The target is the Peptidase M24 domain-containing protein from Candidatus Pelagibacterales, and the binder is a 71-residue minibinder.

Target sequence: MFTRVLKGNISLTNFIFSKKTTGNILDEIAREYLKQINCDYPHGTGHGVGSFLSVHEGPISISKNSKTVFNEGMLITNEPGYYKTNNYGIRIENILLVVKKKNLLTFEVLTLVPIDTKLIDTKLLNLQDKKWLNNYHNKVFNKIYKFLNENEVKWLKEKTKPI

Starting binder sequence: PELLYYLASVLLILYGGNRLARQMAQFLVVMGVRNDEAAAEKLLKKYAKSKDPDDREAMQRALRIFEPMMQ

Modelled complex:
């Protein structure tokens, strides 16, 4: 389950789309790998991010019924998940910035949090997914270690090891 | 600007179980995009005085990273 949530997160994060693409189309991208085994999650994939001062720019969402179109500079959460009835749900969440790529749009990951590789079924990762993950973890370590103490750096290095 | 993204990341890495830390991380990303470091510092200082010790620890750690980088 975790790995299928991760593959959806990676797919959405790397998706290249037009300015006419709506939030419901992006939502389908995120859910694809769970739907392959007749699984899903009961919430939207993501929503717009505002300040604590509640300056929302309208109903920005990545969800089943969303007609939102996107513009460069928008901040969106990418939070596909899987939930069980216990206190521990699975959710992989990043904050994405909508960026321009030629005449199209894509995302940039702004939050650099390591993904727990112990939860990954590596048989489900293709070569491109593995490469993306290793590059992401390299970026996480290289950008973050200087703000951490010695024990925290050691922990982060282990959490960002290539797979 | 990128400092605020990194600060948000540190909060999520070290304090991701804390609700205020997660909310602050989102705020820091927004302030990073807007280049509004003054607003980020103001809110960090406010919550660094929180009466909740878990909230206070997270915000004080973030503030300790932020203030030297602003000098």
């Amino acid at each position: 389950m975790f790995t299928r949530v991760l593959k959806g997160n990676i797919s959405l994060t790397n998706f290249i789309f037009s300015k006419k693409t709506t939030g419901n189309i992006l939502d389908e991208i995120a859910r694809e790998y769970l739907k392959q085994i007749n699984c899903d999650y009961p919430h939207g994939t993501g929503h717009g991010v505002g300040s604590f001062l509640s300056v929302h720019e309208g109903p920005i969402s990545i969800s089943k019924n969303s007609k939102t179109v996107f513009n460069e500079g928008m901040l969106i959460t990418n939070e596909p998940g899987y939930y069980k009835t216990n206190n521990y749900g699975i959710r992989i969440e990043n904050i994405l910035l909508v960026v321009k790529k030629k005449n199209l749009l894509t995302f940039e990951v702004l939050t650099l949090v390591p993904i727990d590789t112990k939860l990954i079924d590596t048989k489900l990762l293709n070569l491109q997914d593995k490469k993306w993950l290793n590059n992401y973890h390299n970026k996480v370590f290289n950008k973050i270690y200087k703000f951490l103490n010695e024990n925290e750096v050691k922990w982060l290095k282990e959490k960002t090891k290539p797979i | 600007p990128e400092l605020l993204y990194y600060l948000a990341s540190v909060l999520l890495i070290l304090y991701g179980g804390n609700r205020l830390a997660r909310q602050m991380a989102q705020f820091l990303v927004v302030m990073g995009v807007r280049n509004d470091e003054a607003a980020a510092e103001k809110l960090l200082k406010k919550y660094a005085k929180s009466k909740d010790p878990d909230d206070r620890e997270a915000m004080q750690r973030a503030l300790r990273i932020f203030e030297p980088m602003m000098q």

Every structure and every outcome described here was computed by a model, not measured; the effects are likely, but they remain unverified.

## Trial 1: L3V + Y5K

Relative to the running best, here the starting design, L3V + Y5K was predicted to make the interaction with the target neither stronger nor weaker. Both residues sit on the binder's helix 1. L3 had packed against the target's F147, and the shorter V3 kept no lasting contact. Y5 had packed on the target's L110, whereas K5 formed a salt bridge with the target's E108. The new charge pairing may have offset the lost hydrophobic contacts, though the two replacements were not separated. The starting design stayed the running best.

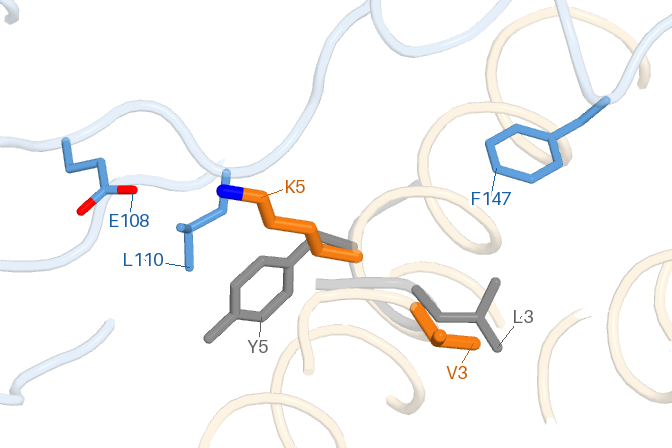
Close-up of L3V and Y5K near the target's E108, L110 and F147, with old side chains in gray, new ones in orange and target residues in blue. The close-ups each come from a single predicted structure, whose polar contacts are dashed; the text follows the consensus of the predictions, so the two can differ.

## Trial 2: F27Y

If F27Y was applied to the binder, binding was predicted to stay flat. F27, on helix 2, had packed on the target's F52. Tyrosine is also aromatic but carries a hydroxyl, and Y27 held no lasting contact with the target. Losing the contact at no predicted cost suggests that F27 contributed little. The running best was unchanged.

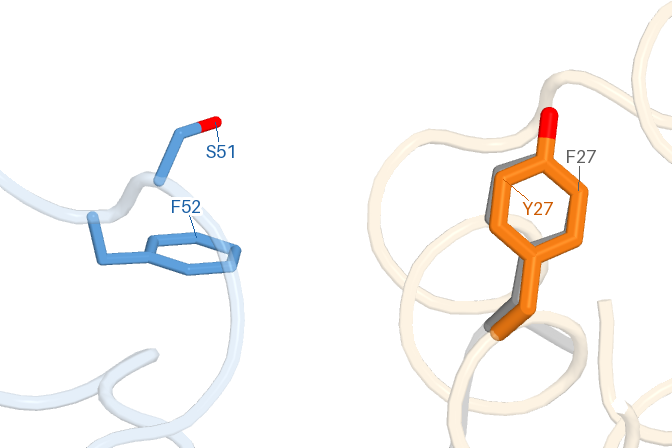
Close-up of F27Y near the target's S51 and F52.

## Trial 3: V33E + P68K

In the computational screen, V33E + P68K was predicted to strengthen binding. V33, on helix 2, had packed on L75, a residue in one of the target's strands. E33 made only light contact with G73, L75 and L97, all strand residues of the target. On helix 4, neither P68 nor K68 touched the target steadily. The contacts therefore do not explain the gain; a polar side chain may simply suit position 33 better than a greasy one, but P68K could also have contributed. Both replacements were carried forward, so the running best now had E33 and K68.

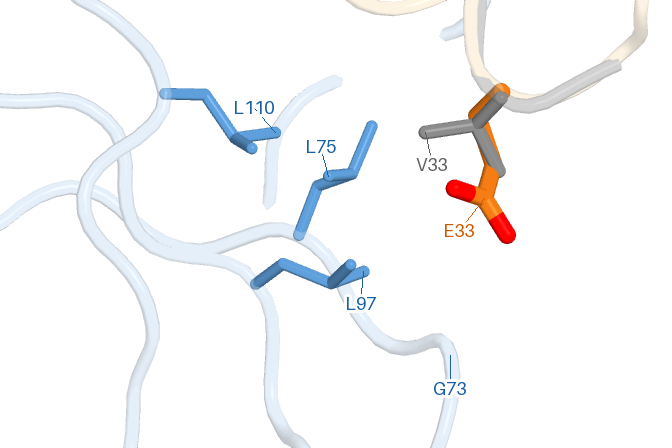
Close-up of V33E near the target's G73, L75, L97 and L110.

## Trial 4: F27Y + L63Y

Under the F27Y + L63Y variant, interaction with the target was predicted to be unaffected. On helix 2, F27 had packed on the target's F52, while Y27 packed on the neighboring L53. Position 63, on helix 4, had no steady target contact before or after. Elsewhere, the binder's V29 lost its contact with the target's L110. As in the earlier test of F27Y, the exact contact at position 27 seemed to matter little. The running best kept F27 and L63.

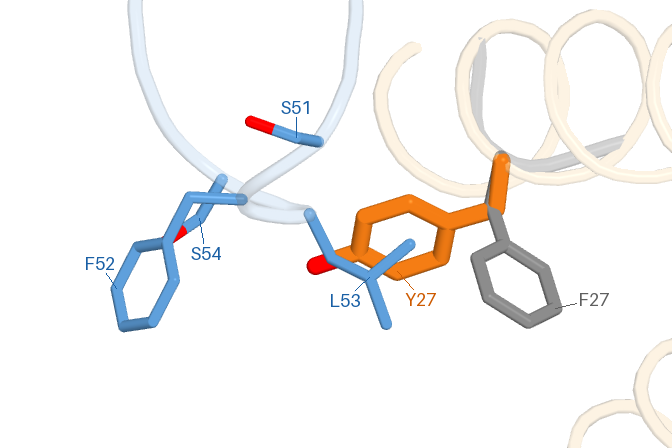
Close-up of F27Y near the target's S51, F52, L53 and S54.

## Trial 5: L14N

If the binder was given L14N, it was predicted to bind the target much worse. L14, on helix 1, had packed on the target's L148 and E152. With asparagine there, the model no longer gave a trustworthy placement against the target, so no new contacts can be described. Asparagine is smaller and more polar than leucine, and probably could not replace its hydrophobic packing. The replacement was dropped.

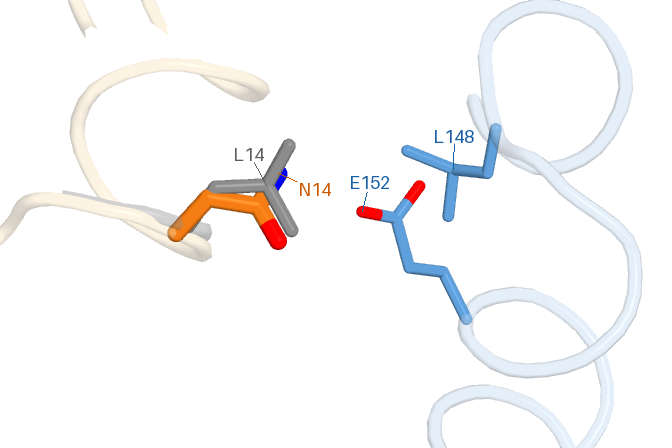
Close-up of L14N, laid onto the earlier design's pose, near the target's L148 and E152.

## Trial 6: V10Y

Relative to the running best, V10Y was predicted to make the interaction with the target much weaker. V10 sits on helix 1 and had packed on the target's I144, F147 and L148. Y10 still reached F147 and L148 but lost I144. Tyrosine is far bulkier than valine, so this closely packed spot may have had too little room for it. V10 was retained.

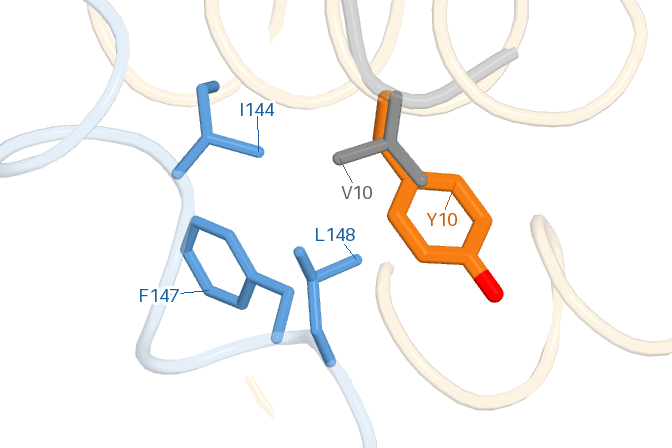
Close-up of V10Y near the target's I144, F147 and L148.

## Trial 7: V29I + E33N

If V29I + E33N was applied to the binder, binding was predicted to go up. Both positions are on helix 2. I29 kept the contacts V29 had made with the target's L75, I95 and L110, using a slightly larger hydrophobic side chain. At position 33, the light touch of E33 gave way to packing on the target's L75 and a hydrogen bond from the N33 side chain to the backbone of G73. The binder's S9 also gained a hydrogen bond to the backbone of L110. The new polar contacts may account for the gain, but the two replacements came together and cannot be credited separately. Both were carried forward.

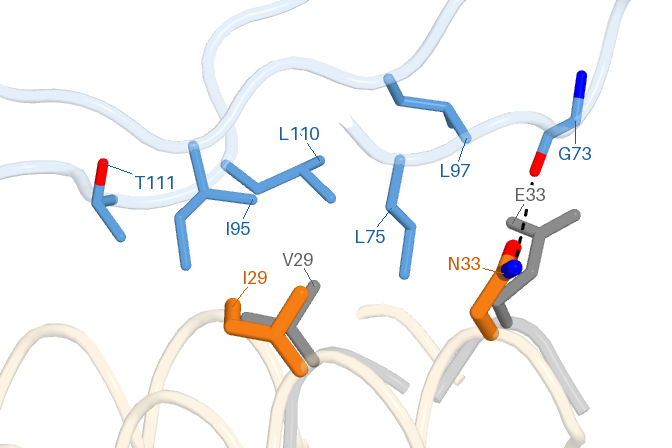
Close-up of V29I and E33N near the target's G73, L75, I95, L97, L110 and T111.

## Trial 8: S9M + I13Y

In the computational screen, S9M + I13Y was predicted to weaken binding greatly. Both residues are on helix 1. S9 had hydrogen-bonded to the backbone of the target's L110 and L112 and packed on L112, while I13 had packed on V113, P114, I144 and W155. The model could not place either new side chain reliably. Methionine cannot make serine's side-chain hydrogen bonds, and tyrosine is much larger than isoleucine, so either replacement could have done the damage. The running best kept S9 and I13.

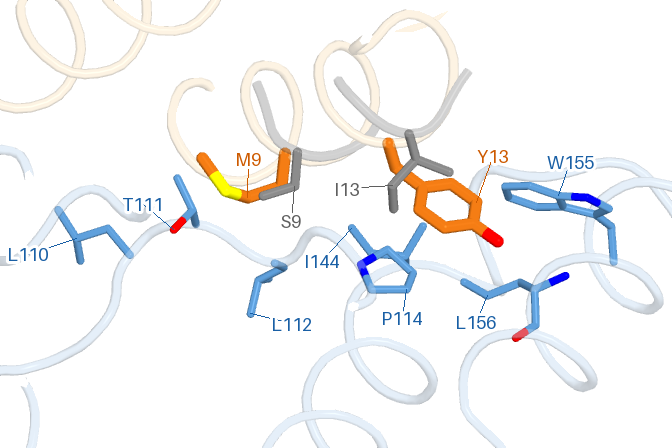
Close-up of S9M and I13Y near the target's L110, T111, L112, P114, I144, W155 and L156.

## Trial 9: E2H

Under the E2H variant, interaction with the target was predicted to be favored. Position 2 lies in the loop before helix 1, and neither E2 nor H2 held a steady contact with the target. The one change at the interface was distant: the binder's R34, on helix 2, gained a hydrogen bond to the backbone of the target's G50. Nothing in the contacts of residue 2 itself explains the improvement. E2H was carried forward.

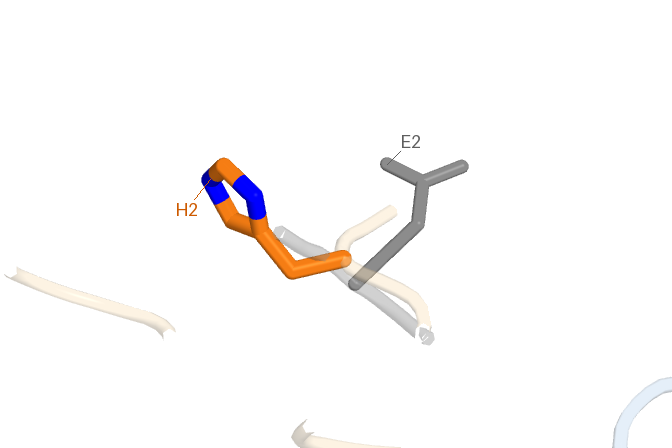
Close-up of E2H, with no target residue close enough to be drawn.

## Trial 10: Y6G + N33W

If the binder was given Y6G + N33W, it was predicted to bind the target worse. On helix 1, Y6 had packed on the target's L112, K143, I144 and F147; G6 only grazed I144 and F147. On helix 2, W33 packed on G73, L75 and L97 but gave up N33's hydrogen bond to the backbone of G73. L3 gained contact with F147, while S9, V10 and L14 each lost one contact. Glycine has no side chain to fill tyrosine's place, a likely cause, though N33W may have shared in it. Neither replacement was kept.

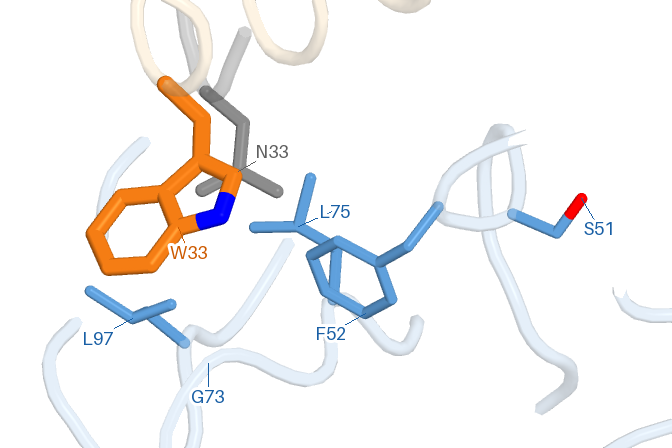
Close-up of N33W near the target's S51, F52, G73, L75 and L97.

## Trial 11: L14R

Relative to the running best, L14R was predicted to make the interaction with the target neither stronger nor weaker. L14 had packed on the target's L148 and E152; R14 instead formed a salt bridge with E152. The binder's V10 lost its contact with I144. Arginine's positive charge probably made up for the lost hydrophobic packing, something the neutral asparagine tried here earlier could not do. The running best kept L14.

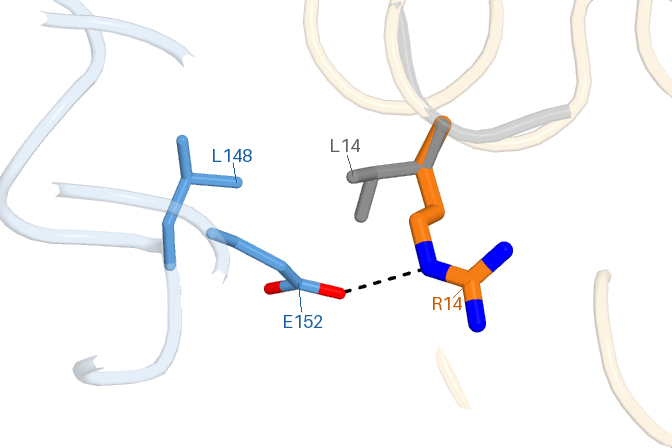
Close-up of L14R near the target's L148 and E152.

## Trial 12: S9D + M69Q

If S9D + M69Q was applied to the binder, binding was predicted to go down. On helix 1, D9 kept the hydrogen bond to the backbone of the target's L112 but lost the one to L110, while packing on T111, L112 and I144. On helix 4, Q69 still packed on F147, as M69 had. Y6 lost its contact with L112, and V10 its contact with I144. A negative charge among mostly hydrophobic target residues may have been unfavorable, but M69Q cannot be excluded. S9 and M69 stayed.

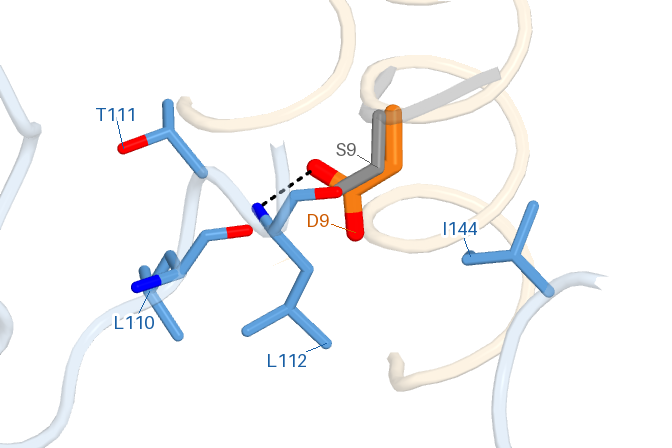
Close-up of S9D near the target's L110, T111, L112 and I144.

## Trial 13: Y5L + N33P

In the computational screen, Y5L + N33P was predicted to weaken binding. On helix 1, L5 packed on the target's L110 just as Y5 had. On helix 2, P33 held no steady contact, losing both the hydrogen bond to the backbone of G73 and the packing on L75. I29 lost L110, and the hydrogen bonds from R34 to G50 and from R61 to F147 also disappeared. Proline tends to disrupt helices, which might explain such widespread losses, although the pair was tested only together. The running best was unchanged.

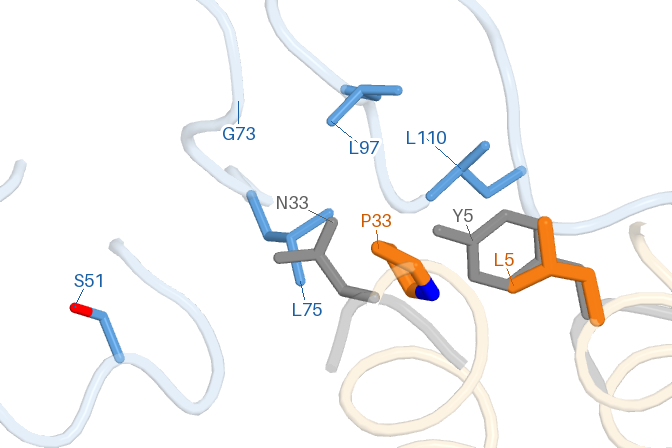
Close-up of Y5L and N33P near the target's S51, G73, L75, L97 and L110.

## Trial 14: S9M + N33Y

Under the S9M + N33Y variant, interaction with the target was predicted to be strongly disfavored. M9 packed on the target's T111, L112 and I144 but lost both of S9's hydrogen bonds, to the backbone of L110 and L112. Y33 packed on G73, L75 and L97 without N33's hydrogen bond to G73. L12 lost T111, and I29 lost L75 and L110. Added hydrophobic contact apparently did not repay the lost polar ones, though the share of each replacement is unknown. S9 and N33 remained.

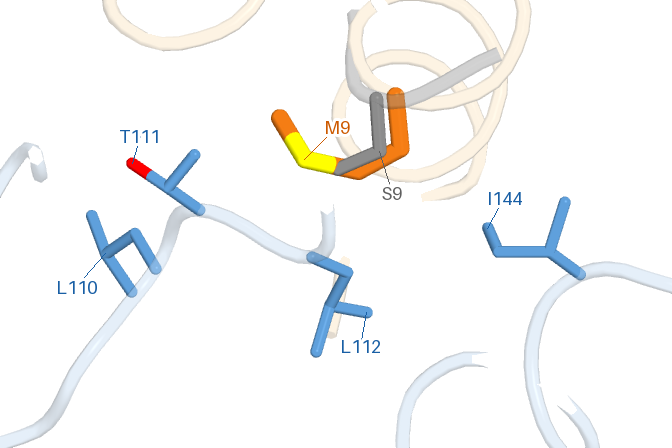
Close-up of S9M near the target's T111, L112, L110 and I144.

## Trial 15: V10M + Q26V

If the binder was given V10M + Q26V, it was predicted to bind the target worse. On helix 1, V10 had packed on the target's I144 and F147, while M10 made only slight contact with L148. On helix 2, Q26 had packed on V49 and V26 packed on I95 instead. Methionine is longer than valine and may have fitted poorly, in line with the result for tyrosine at position 10, but Q26V could have contributed. Neither replacement was kept.

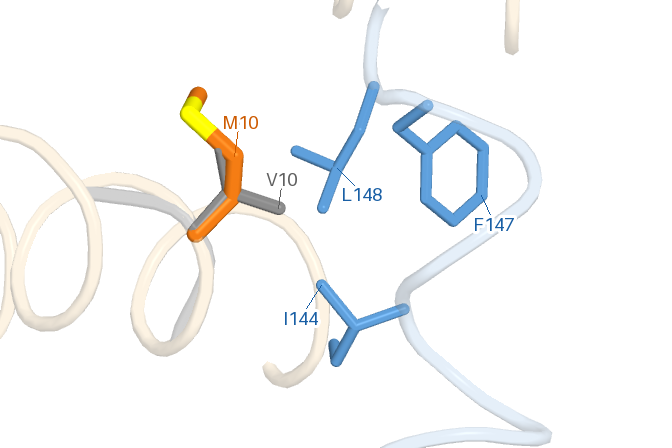
Close-up of V10M near the target's I144, F147 and L148.

## Trial 16: N33Q + R56K

Relative to the running best, N33Q + R56K was predicted to make the interaction with the target neither stronger nor weaker. On helix 2, Q33 kept the hydrogen bond to the backbone of the target's G73 and the packing on L75. On helix 4, neither R56 nor K56 touched the target steadily. R34 lost its hydrogen bond to G50, with no predicted penalty overall. Glutamine carries the same amide group as asparagine, which probably explains the similar behavior. The running best kept N33 and R56.

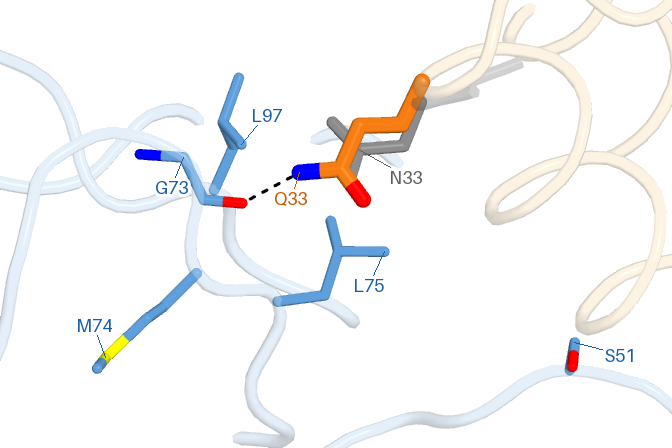
Close-up of N33Q near the target's S51, G73, M74, L75 and L97.

## Trial 17: I13T + M69K

If I13T + M69K was applied to the binder, binding was predicted to go down. On helix 1, I13 had packed on the target's V113, P114, I144 and W155; T13 kept only P114 and W155. On helix 4, K69 still packed on F147, as M69 had. Threonine is smaller and more polar than isoleucine, so it probably filled this hydrophobic site less well, though M69K may have added to the loss. The running best therefore kept I13 and M69.

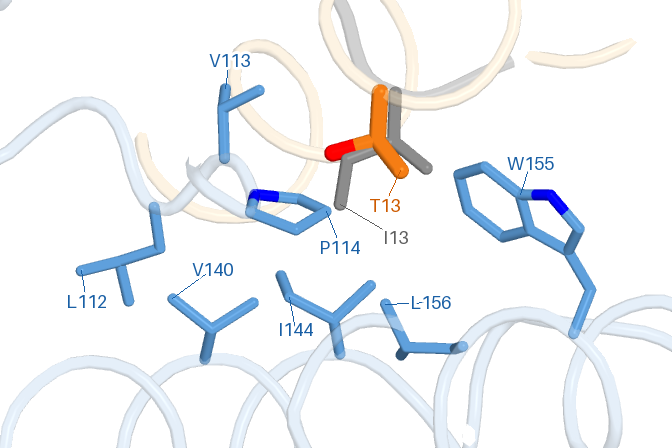
Close-up of I13T near the target's L112, V113, P114, V140, I144, W155 and L156.

## The best design

The best design overall was the one carrying E2H, V29I, V33N and P68K. It was predicted to bind far better than the starting design.

Final binder sequence: PHLLYYLASVLLILYGGNRLARQMAQFLIVMGNRNDEAAAEKLLKKYAKSKDPDDREAMQRALRIFEKMMQ

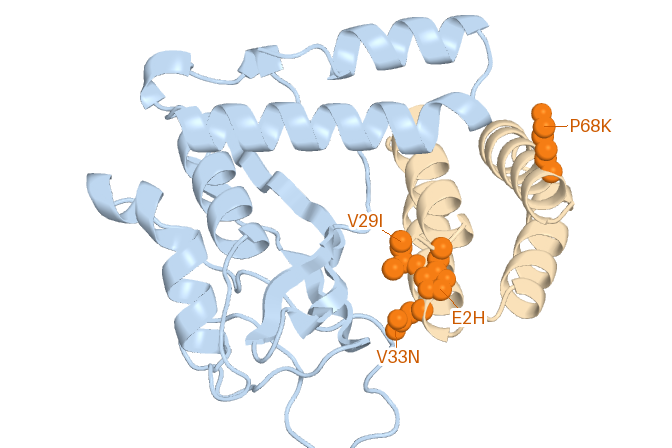
The whole final complex, with the target in pale blue, the binder in pale orange and the side chains that differ from the start as orange spheres.

## What this target wants from a binder

The predictions favor a helix 1 that sets hydrophobic side chains against the target's L112 to P114 loop and its I144, F147 and W155. V10 and I13 were the clearest examples: every replacement tried there was predicted to weaken binding, whether larger or more polar, although only V10Y was tested alone. Y6 probably matters too, but its one test was paired with N33W. Position 14 accepted leucine or arginine, beside the target's L148 and E152, but not asparagine.

Position 9 favored a small side chain able to hydrogen-bond to the backbone of L110 and L112. Methionine and aspartate both fared worse there, always alongside another replacement.

On helix 2, the predictions favor a hydrophobic residue at position 29 and an amide, asparagine or glutamine, at position 33, near the target's G73 and L75. Tryptophan, tyrosine and proline at position 33 appeared only in weaker variants, again never alone.

Positions 5 and 27 looked tolerant. E2H shows that a replacement can be predicted to help without touching the target, for reasons the contacts do not reveal. Above all, the predictions advise against trading a well-fitted side chain for a bulkier one just to gain contact, and against placing polar groups where the target offers only hydrophobic surface.